Mutating a minibinder against a Ruficoccus DUF3887 protein

The target is a DUF3887 domain-containing protein from Ruficoccus.

Target sequence: MKKAFLSLLTFFVLSTAAQAADSTPETVFIDKIWKAVESRKAESFMPLYYQGLPKELEPTFKELWNNLLTHGINSVAIKPVTEEEAKSEPASATIKDTTYVRNPAPSATLILTFKSDSASQGRFPISLVDGKYYLSSWKAQ

Starting binder sequence: GIVKFKLTNKKETEDLLISISIYRDGKPLVMLSFQPLLAKEERNFDVEVAPADRPVDYIVKVRVYYDLAKGKYKEYEQTVHN

Folding the sequences together gives this model.
Amino acid sequence: MKKAFLSLLTFFVLSTAAQAADSTPETVFIDKIWKAVESRKAESFMPLYYQGLPKELEPTFKELWNNLLTHGINSVAIKPVTEEEAKSEPASATIKDTTYVRNPAPSATLILTFKSDSASQGRFPISLVDGKYYLSSWKAQ
Amino acid sequence: GIVKFKLTNKKETEDLLISISIYRDGKPLVMLSFQPLLAKEERNFDVEVAPADRPVDYIVKVRVYYDLAKGKYKEYEQTVHN
Repeated sequence: MKKAFLSLLTFFVLSTAAQAADSTPETVFIDKIWKAVESRKAESFMPLYYQGLPKELEPTFKELWNNLLTHGINSVAIKPVTEEEAKSEPASATIKDTTYVRNPAPSATLILTFKSDSASQGRFPISLVDGKYYLSSWKAQ
Repeated sequence: GIVKFKLTNKKETEDLLISISIYRDGKPLVMLSFQPLLAKEERNFDVEVAPADRPVDYIVKVRVYYDLAKGKYKEYEQTVHN
């Protein structure tokens, strides 16, 4: 009887702590990603980009997401960008006279693992802006 | 495990926007979103992957987009022996 009472008390404490951790920028964004994954439509990822993609890039980015979704998604996680990773990645590129810049520069990586092989993953740049995560976009200059 | 490879943009003045995928045993292991590879840049990549229980070859596929808006690319690959 005494041991059973102590076990019940421990369970309540753990449950409360878990609920308190659900309201972070990371958990909010992971939920948004899951909703987009569950829609099975690449279109559902477009609103998650910071300030929107340039319209001309939407078909190419939808193809990227459609290809990813064919694998089935097993898990979603966020990993901070290391200082070395941030230094090594150029912030812009000029292709055919159009300069594209990261919008904004990434601060973390979104990692999606696949149902077919949980060791397999897709990696996408994301950034924290004013307490909210977004998929890092590109902007034509 | 870490898959190590090098990419070189030999163009004198033209930057590239690329995507990279790494395959093991015919399956995509890692898919990286778009990143730049600047004119004349030579960049080493160290990509962490789940370890294999045996010596394996990895296929690194690189899509080089020459018309990003239309999604037109050329695809290149190299084998990385581990």

All structures and binding effects described here are computed, and only experiments could confirm them.

1. Problem: What happens with E48->L, in the binder's fifth strand? Solution: The modelled interaction gets weaker, so the starting design remains the template, the best design so far on which each mutation is made. Both residues hydrogen bond to target R123 through the backbone, while binder F34 loses a backbone hydrogen bond to target R102. These contacts do not clearly explain the drop. One possibility is that a negative side chain suits the neighbourhood of the target's positive K79 and R123 better than a hydrophobic one.

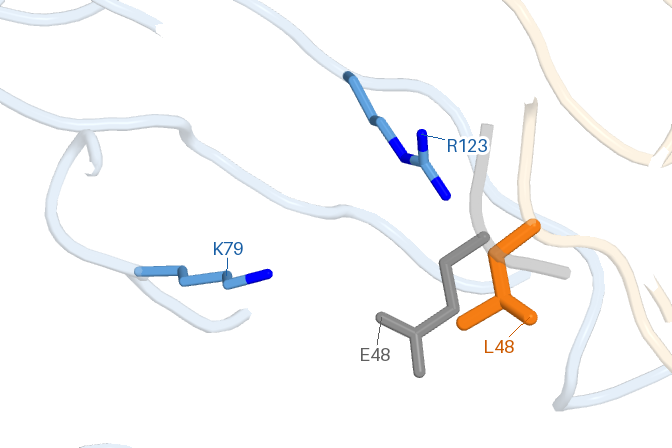
E48->L beside target K79 and R123, with the old side chain in gray, the new one in orange and the target's residues in blue. These views use one predicted model apiece and draw its polar contacts as dashes; only those that persist from model to model count as bonds in the text.

2. Problem: How does Y65->F, in the binder's sixth strand, affect the design? Solution: The predicted effect is neutral, and Y65 stays. The mutation removes the hydroxyl but keeps the aromatic ring, which rests against target T60 in both versions. The ring appears to be enough for that contact.

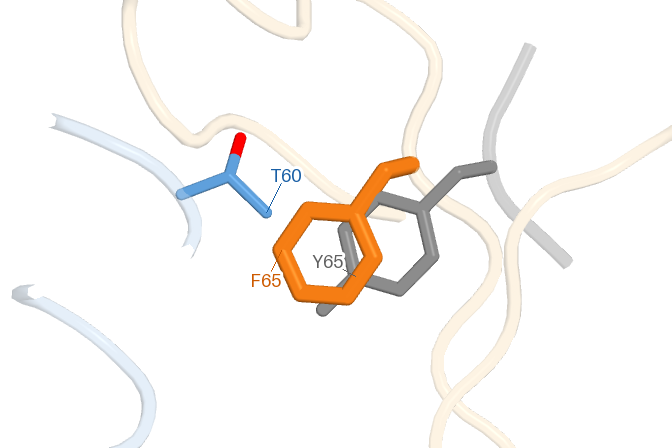
Y65->F next to target T60.

3. Problem: What does L68->H do in the loop after that strand? Solution: It is predicted to improve binding greatly, and the mutant becomes the template. Leucine touched target L57 and made a backbone hydrogen bond to target T60. Histidine gives up that bond in this model, keeps L57 and also reaches target E56 and I95. Nearby, binder R63 gains a salt bridge and binder Y65 a hydrogen bond, both with target E63. Replacing leucine may let this whole region settle better against a partly polar surface, so the benefit need not come from histidine's own contacts.

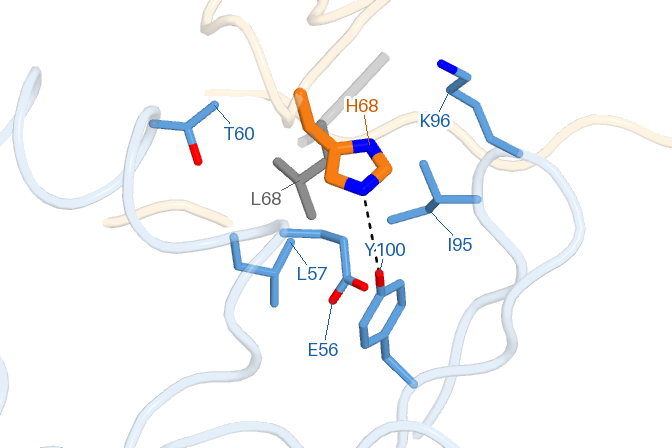
L68->H among target E56, L57, T60, I95, K96 and Y100.

4. Problem: How does P28->L, in the binder's third strand, compare with the template? Solution: It scores above the template and is carried forward. Leucine keeps proline's contact with target H71 and its backbone hydrogen bond to target S120, and adds target F114. Elsewhere, binder L17 gains target L57 and W138, and binder K27 meets target D117. Binder M31, L38 and H68 lose touch with target F114, A93 and E56, respectively. Proline restricts the backbone and lacks an amide hydrogen, so removing it may help a strand that pairs with the target.

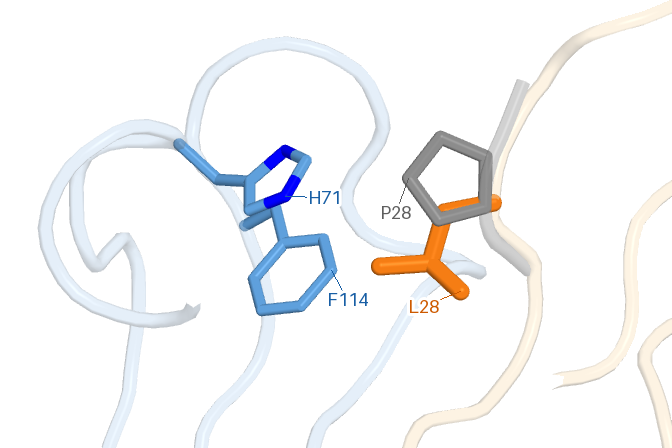
P28->L with target H71 and F114.

5. Problem: What comes of P36->F, in the binder's fourth strand? Solution: Predicted binding is about the same, and P36 stays. Proline lay against target P90, S92, A93 and W138. Phenylalanine keeps A93 and W138 but trades the others for I95 and Y100. Binder E48 gains a salt bridge with target K79, and binder L38 and H68 recover target A93 and E56. However, binder L17 loses target L57 and W138, and binder F34 loses its bond to target R102. The larger ring seems to redistribute contacts with no net benefit.

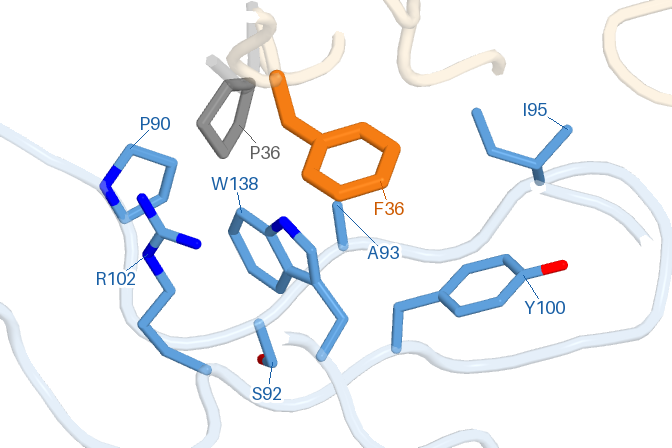
P36->F with target P90, S92, A93, I95, Y100, R102 and W138.

6. Problem: What is the effect of L38->F, in the loop that follows? Solution: The modelled interaction gets much weaker, and the template keeps L38. Either side chain touches target P90. Binder H68 regains its backbone hydrogen bond to target T60, while binder L17 loses target L57 and W138 and binder K27 loses target D117. The same L17 losses were harmless in trial 5, so the contacts do not account well for so large a drop. A rigid, bulky ring may simply fit poorly beside P90.

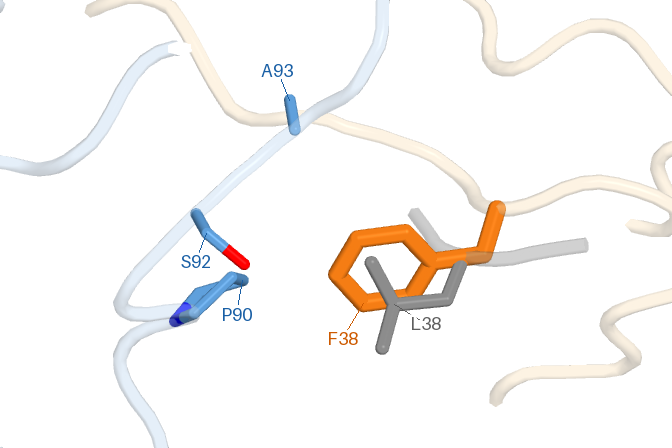
L38->F near target P90, S92 and A93.

7. Problem: How does the design respond to F34->P, in the loop between its third and fourth strands? Solution: The predicted effect is positive, and this design is the new template. Proline touches the same target helix residues as phenylalanine, T60, F61 and L64, although the backbone hydrogen bond to target R102 goes. Binder L17 shifts from target L57 and W138 to T60, binder S19 gains target L64, and binder L38 regains target A93. Binder P36 loses target S92. A compact ring that stiffens the loop plausibly lets neighbouring residues approach the helix while still covering its hydrophobic patch.

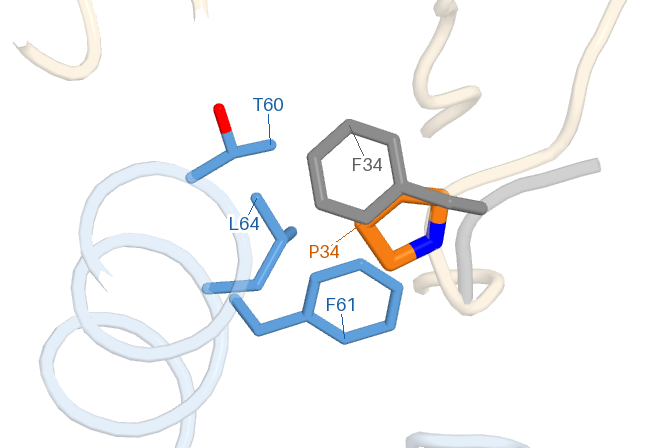
F34->P against target T60, F61 and L64.

8. Problem: What does P36->F do now that the binder carries P34? Solution: The mutant scores level with the template and is not kept. Phenylalanine again holds target A93 and W138 and exchanges P90 for I95 and Y100. Meanwhile, binder D15, L17 and H68 lose their packing with target T94, I95 and K96, respectively. The ring may be taking over surface that the binder already covered.

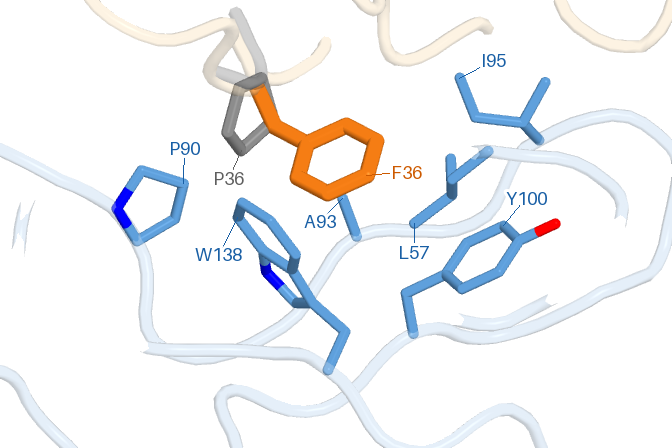
P36->F with target L57, P90, A93, I95, Y100 and W138.

9. Problem: What follows from L28->K, which puts a charge in the binder's third strand? Solution: The modelled interaction holds steady, and L28 remains. Lysine gives up leucine's contacts with target H71 and F114, hydrogen bonds to target N67 instead, and keeps the backbone bond to target S120. Since such different side chains perform alike, the gain in trial 4 may owe more to removing proline than to reaching F114.

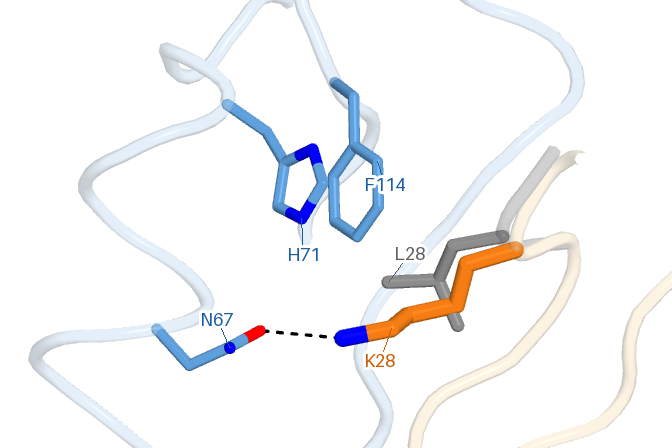
L28->K with target N67, H71 and F114.

10. Problem: How does M31->L, further along that strand, fare? Solution: No real change in binding is predicted, so M31 stays. Both side chains nestle against target L64, N67 and L68, and the backbone remains paired with target Q121 and R123. This largely hydrophobic site appears to accept a flexible or a branched side chain of similar size.

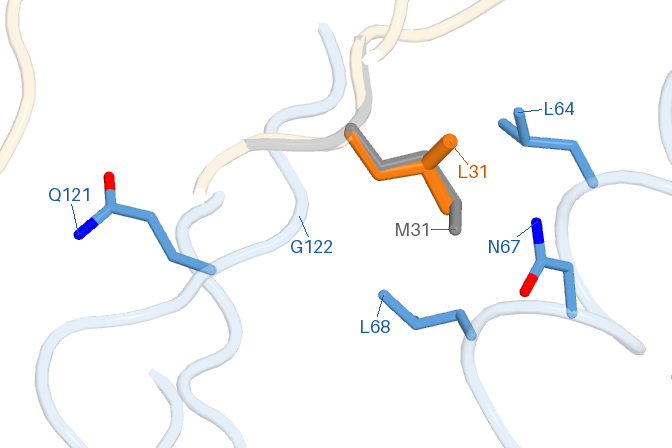
M31->L with target L64, N67, L68, Q121 and G122.

11. Problem: What does E48->D do in the binder's fifth strand? Solution: The predicted effect is negligible, and the template keeps E48. Aspartate is shorter but retains both the negative charge and the backbone hydrogen bond to target R123. Taken with the leucine of trial 1, this suggests that charge or polarity matters here more than length.

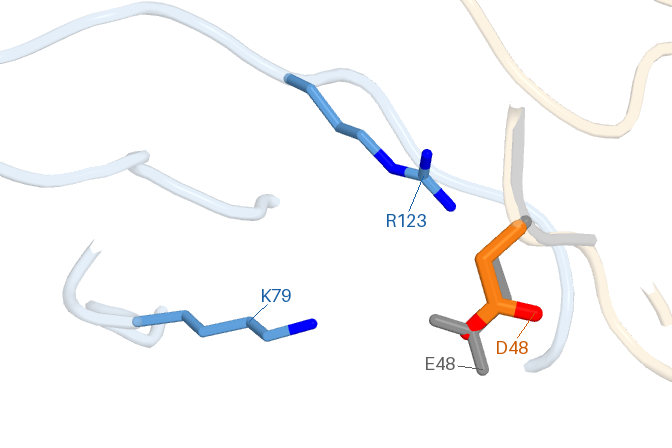
E48->D beside target K79 and R123.

12. Problem: How does L17->I, in the binder's second strand, compare? Solution: It scores about even with the template, which is left unchanged. Isoleucine, branched closer to the backbone, keeps target I95 but no longer reaches target T60. Binder Y73 gains target E63, binder A69 loses target E56, and binder H68 loses both target L57 and a hydrogen bond to target Y100. The hydrophobic contact with I95 may be what counts most at this position.

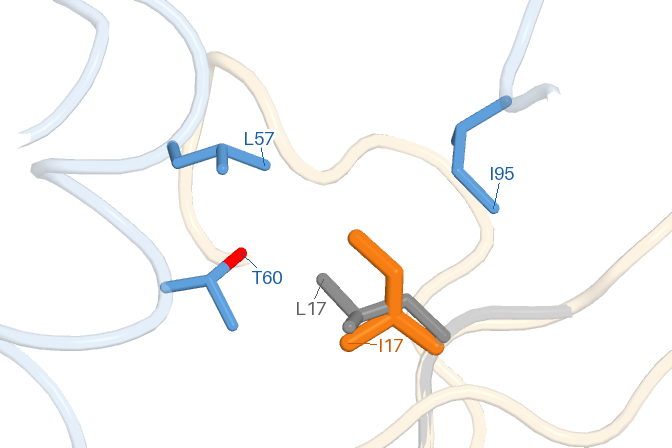
L17->I with target L57, T60 and I95.

13. Problem: What happens with H68->P, in the loop after the binder's sixth strand? Solution: Predicted binding is essentially unchanged, and H68 stays. In the template, histidine touches target E56, L57, I95 and K96, hydrogen bonds to target Y100 and makes a backbone bond to target T60. Proline retains only the T60 bond. Binder A69 gains a hydrogen bond between its backbone and that of target E56, while binder S19 loses target L64. Proline may compensate by shaping the loop, or the gain in trial 3 may have come mainly from removing leucine.

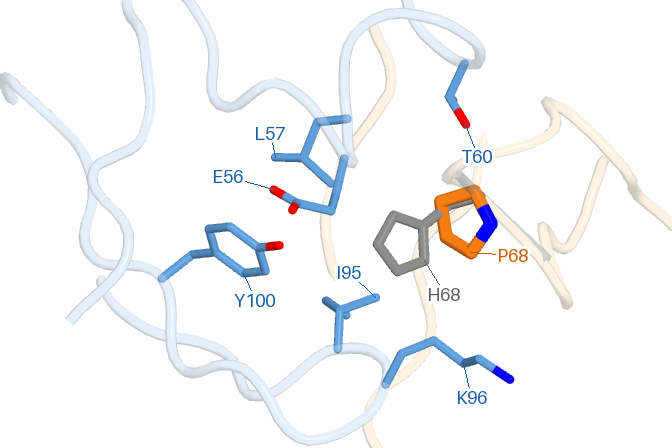
H68->P among target E56, L57, T60, I95, K96 and Y100.

14. Problem: What is the result of Q35->Y, in the binder's fourth strand? Solution: The modelled interaction is neither stronger nor weaker, so Q35 is retained. Glutamine lay against target E89, whereas tyrosine finds no lasting partner on the target. The E89 contact probably contributes little.

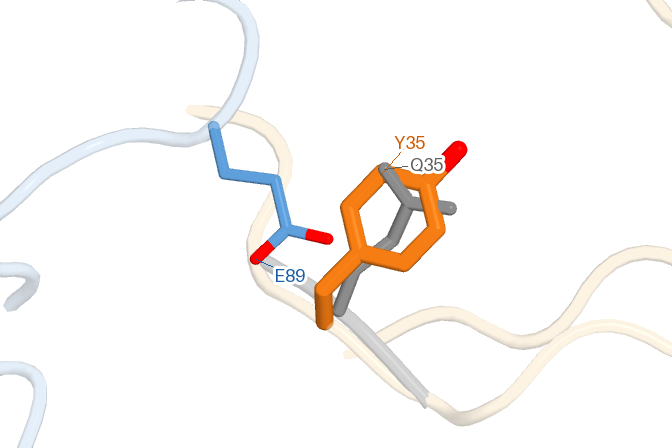
Q35->Y near target E89.

15. Problem: How does L17->M affect the binder's second strand and its fit? Solution: The predicted effect is neutral, and L17 stays. Like isoleucine, methionine keeps target I95 and lets go of target T60, and binder H68 again loses target L57. Leucine, isoleucine and methionine all seem adequate as hydrophobic partners for I95.

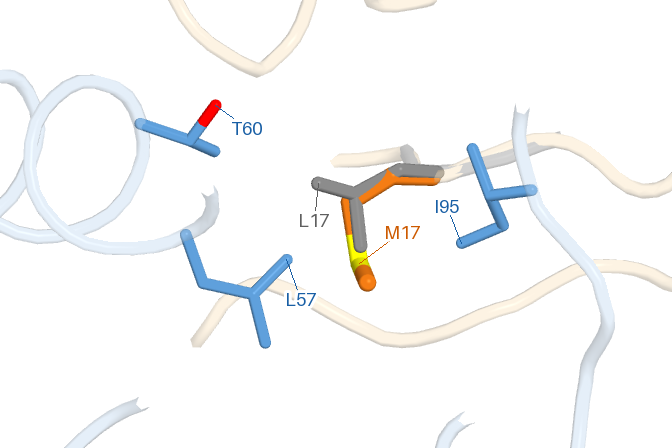
L17->M with target L57, T60 and I95.

16. Problem: What does K27->R do in the binder's third strand? Solution: The mutant scores much the same as the template and is not adopted. Lysine lay against target D117 and formed a salt bridge with it. Arginine keeps the positive charge but only grazes that residue. The salt bridge appears dispensable, as ion pairs exposed to water often are.

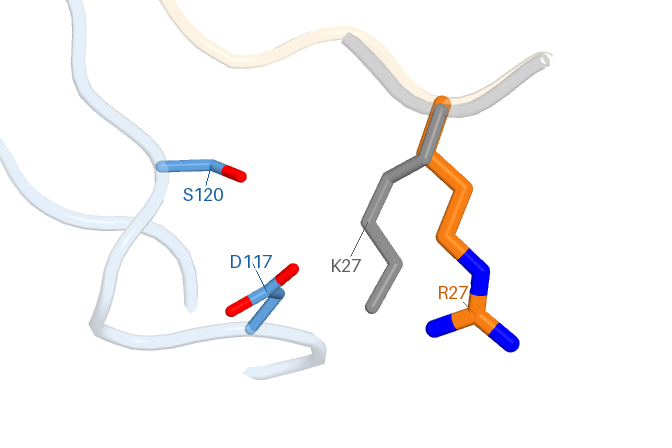
K27->R near target D117 and S120.

The best design overall is the template from trial 7, which combines L68->H, P28->L and F34->P. It scores far above the starting design, and its interface is predicted with confidence.

Final binder sequence: GIVKFKLTNKKETEDLLISISIYRDGKLLVMLSPQPLLAKEERNFDVEVAPADRPVDYIVKVRVYYDHAKGKYKEYEQTVHN

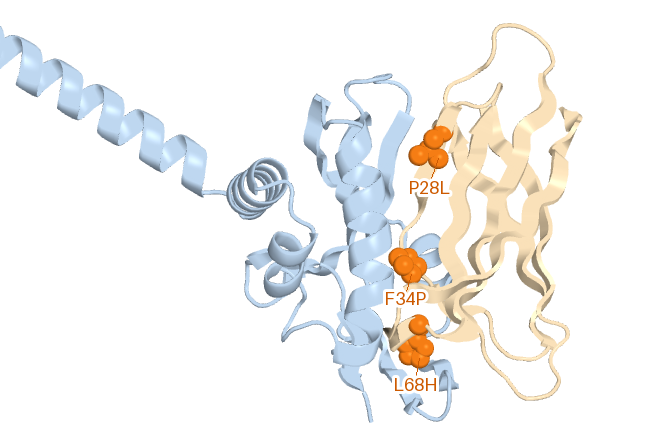
The whole final complex, with the target in pale blue, the binder in pale orange and the side chains that differ from the start as orange spheres.

The predictions favor a binder that pairs with the target's strand while covering the neighbouring helices. Binder L28, L29, M31 and S33 make backbone hydrogen bonds along target S120, Q121 and R123. Position 28 does better with leucine than proline, and lysine serves equally well. Position 31 takes methionine or leucine against target L64, N67 and L68, and position 34 favors compact proline over phenylalanine against target T60, F61 and L64.

Around target I95, the models accept a medium-sized hydrophobic residue at binder position 17. At binder position 68, histidine is strongly favored over leucine, and proline matches it. Binder R63 and Y65 engage target E63, and the ring of Y65 covers target T60. Binder P36 and L38 cover target P90 and A93, with no predicted benefit from phenylalanine at 36. The side-chain contacts of binder K27 and Q35 look optional. The predictions argue against replacing the acidic residue at binder position 48 with leucine and, most strongly, against phenylalanine at 38.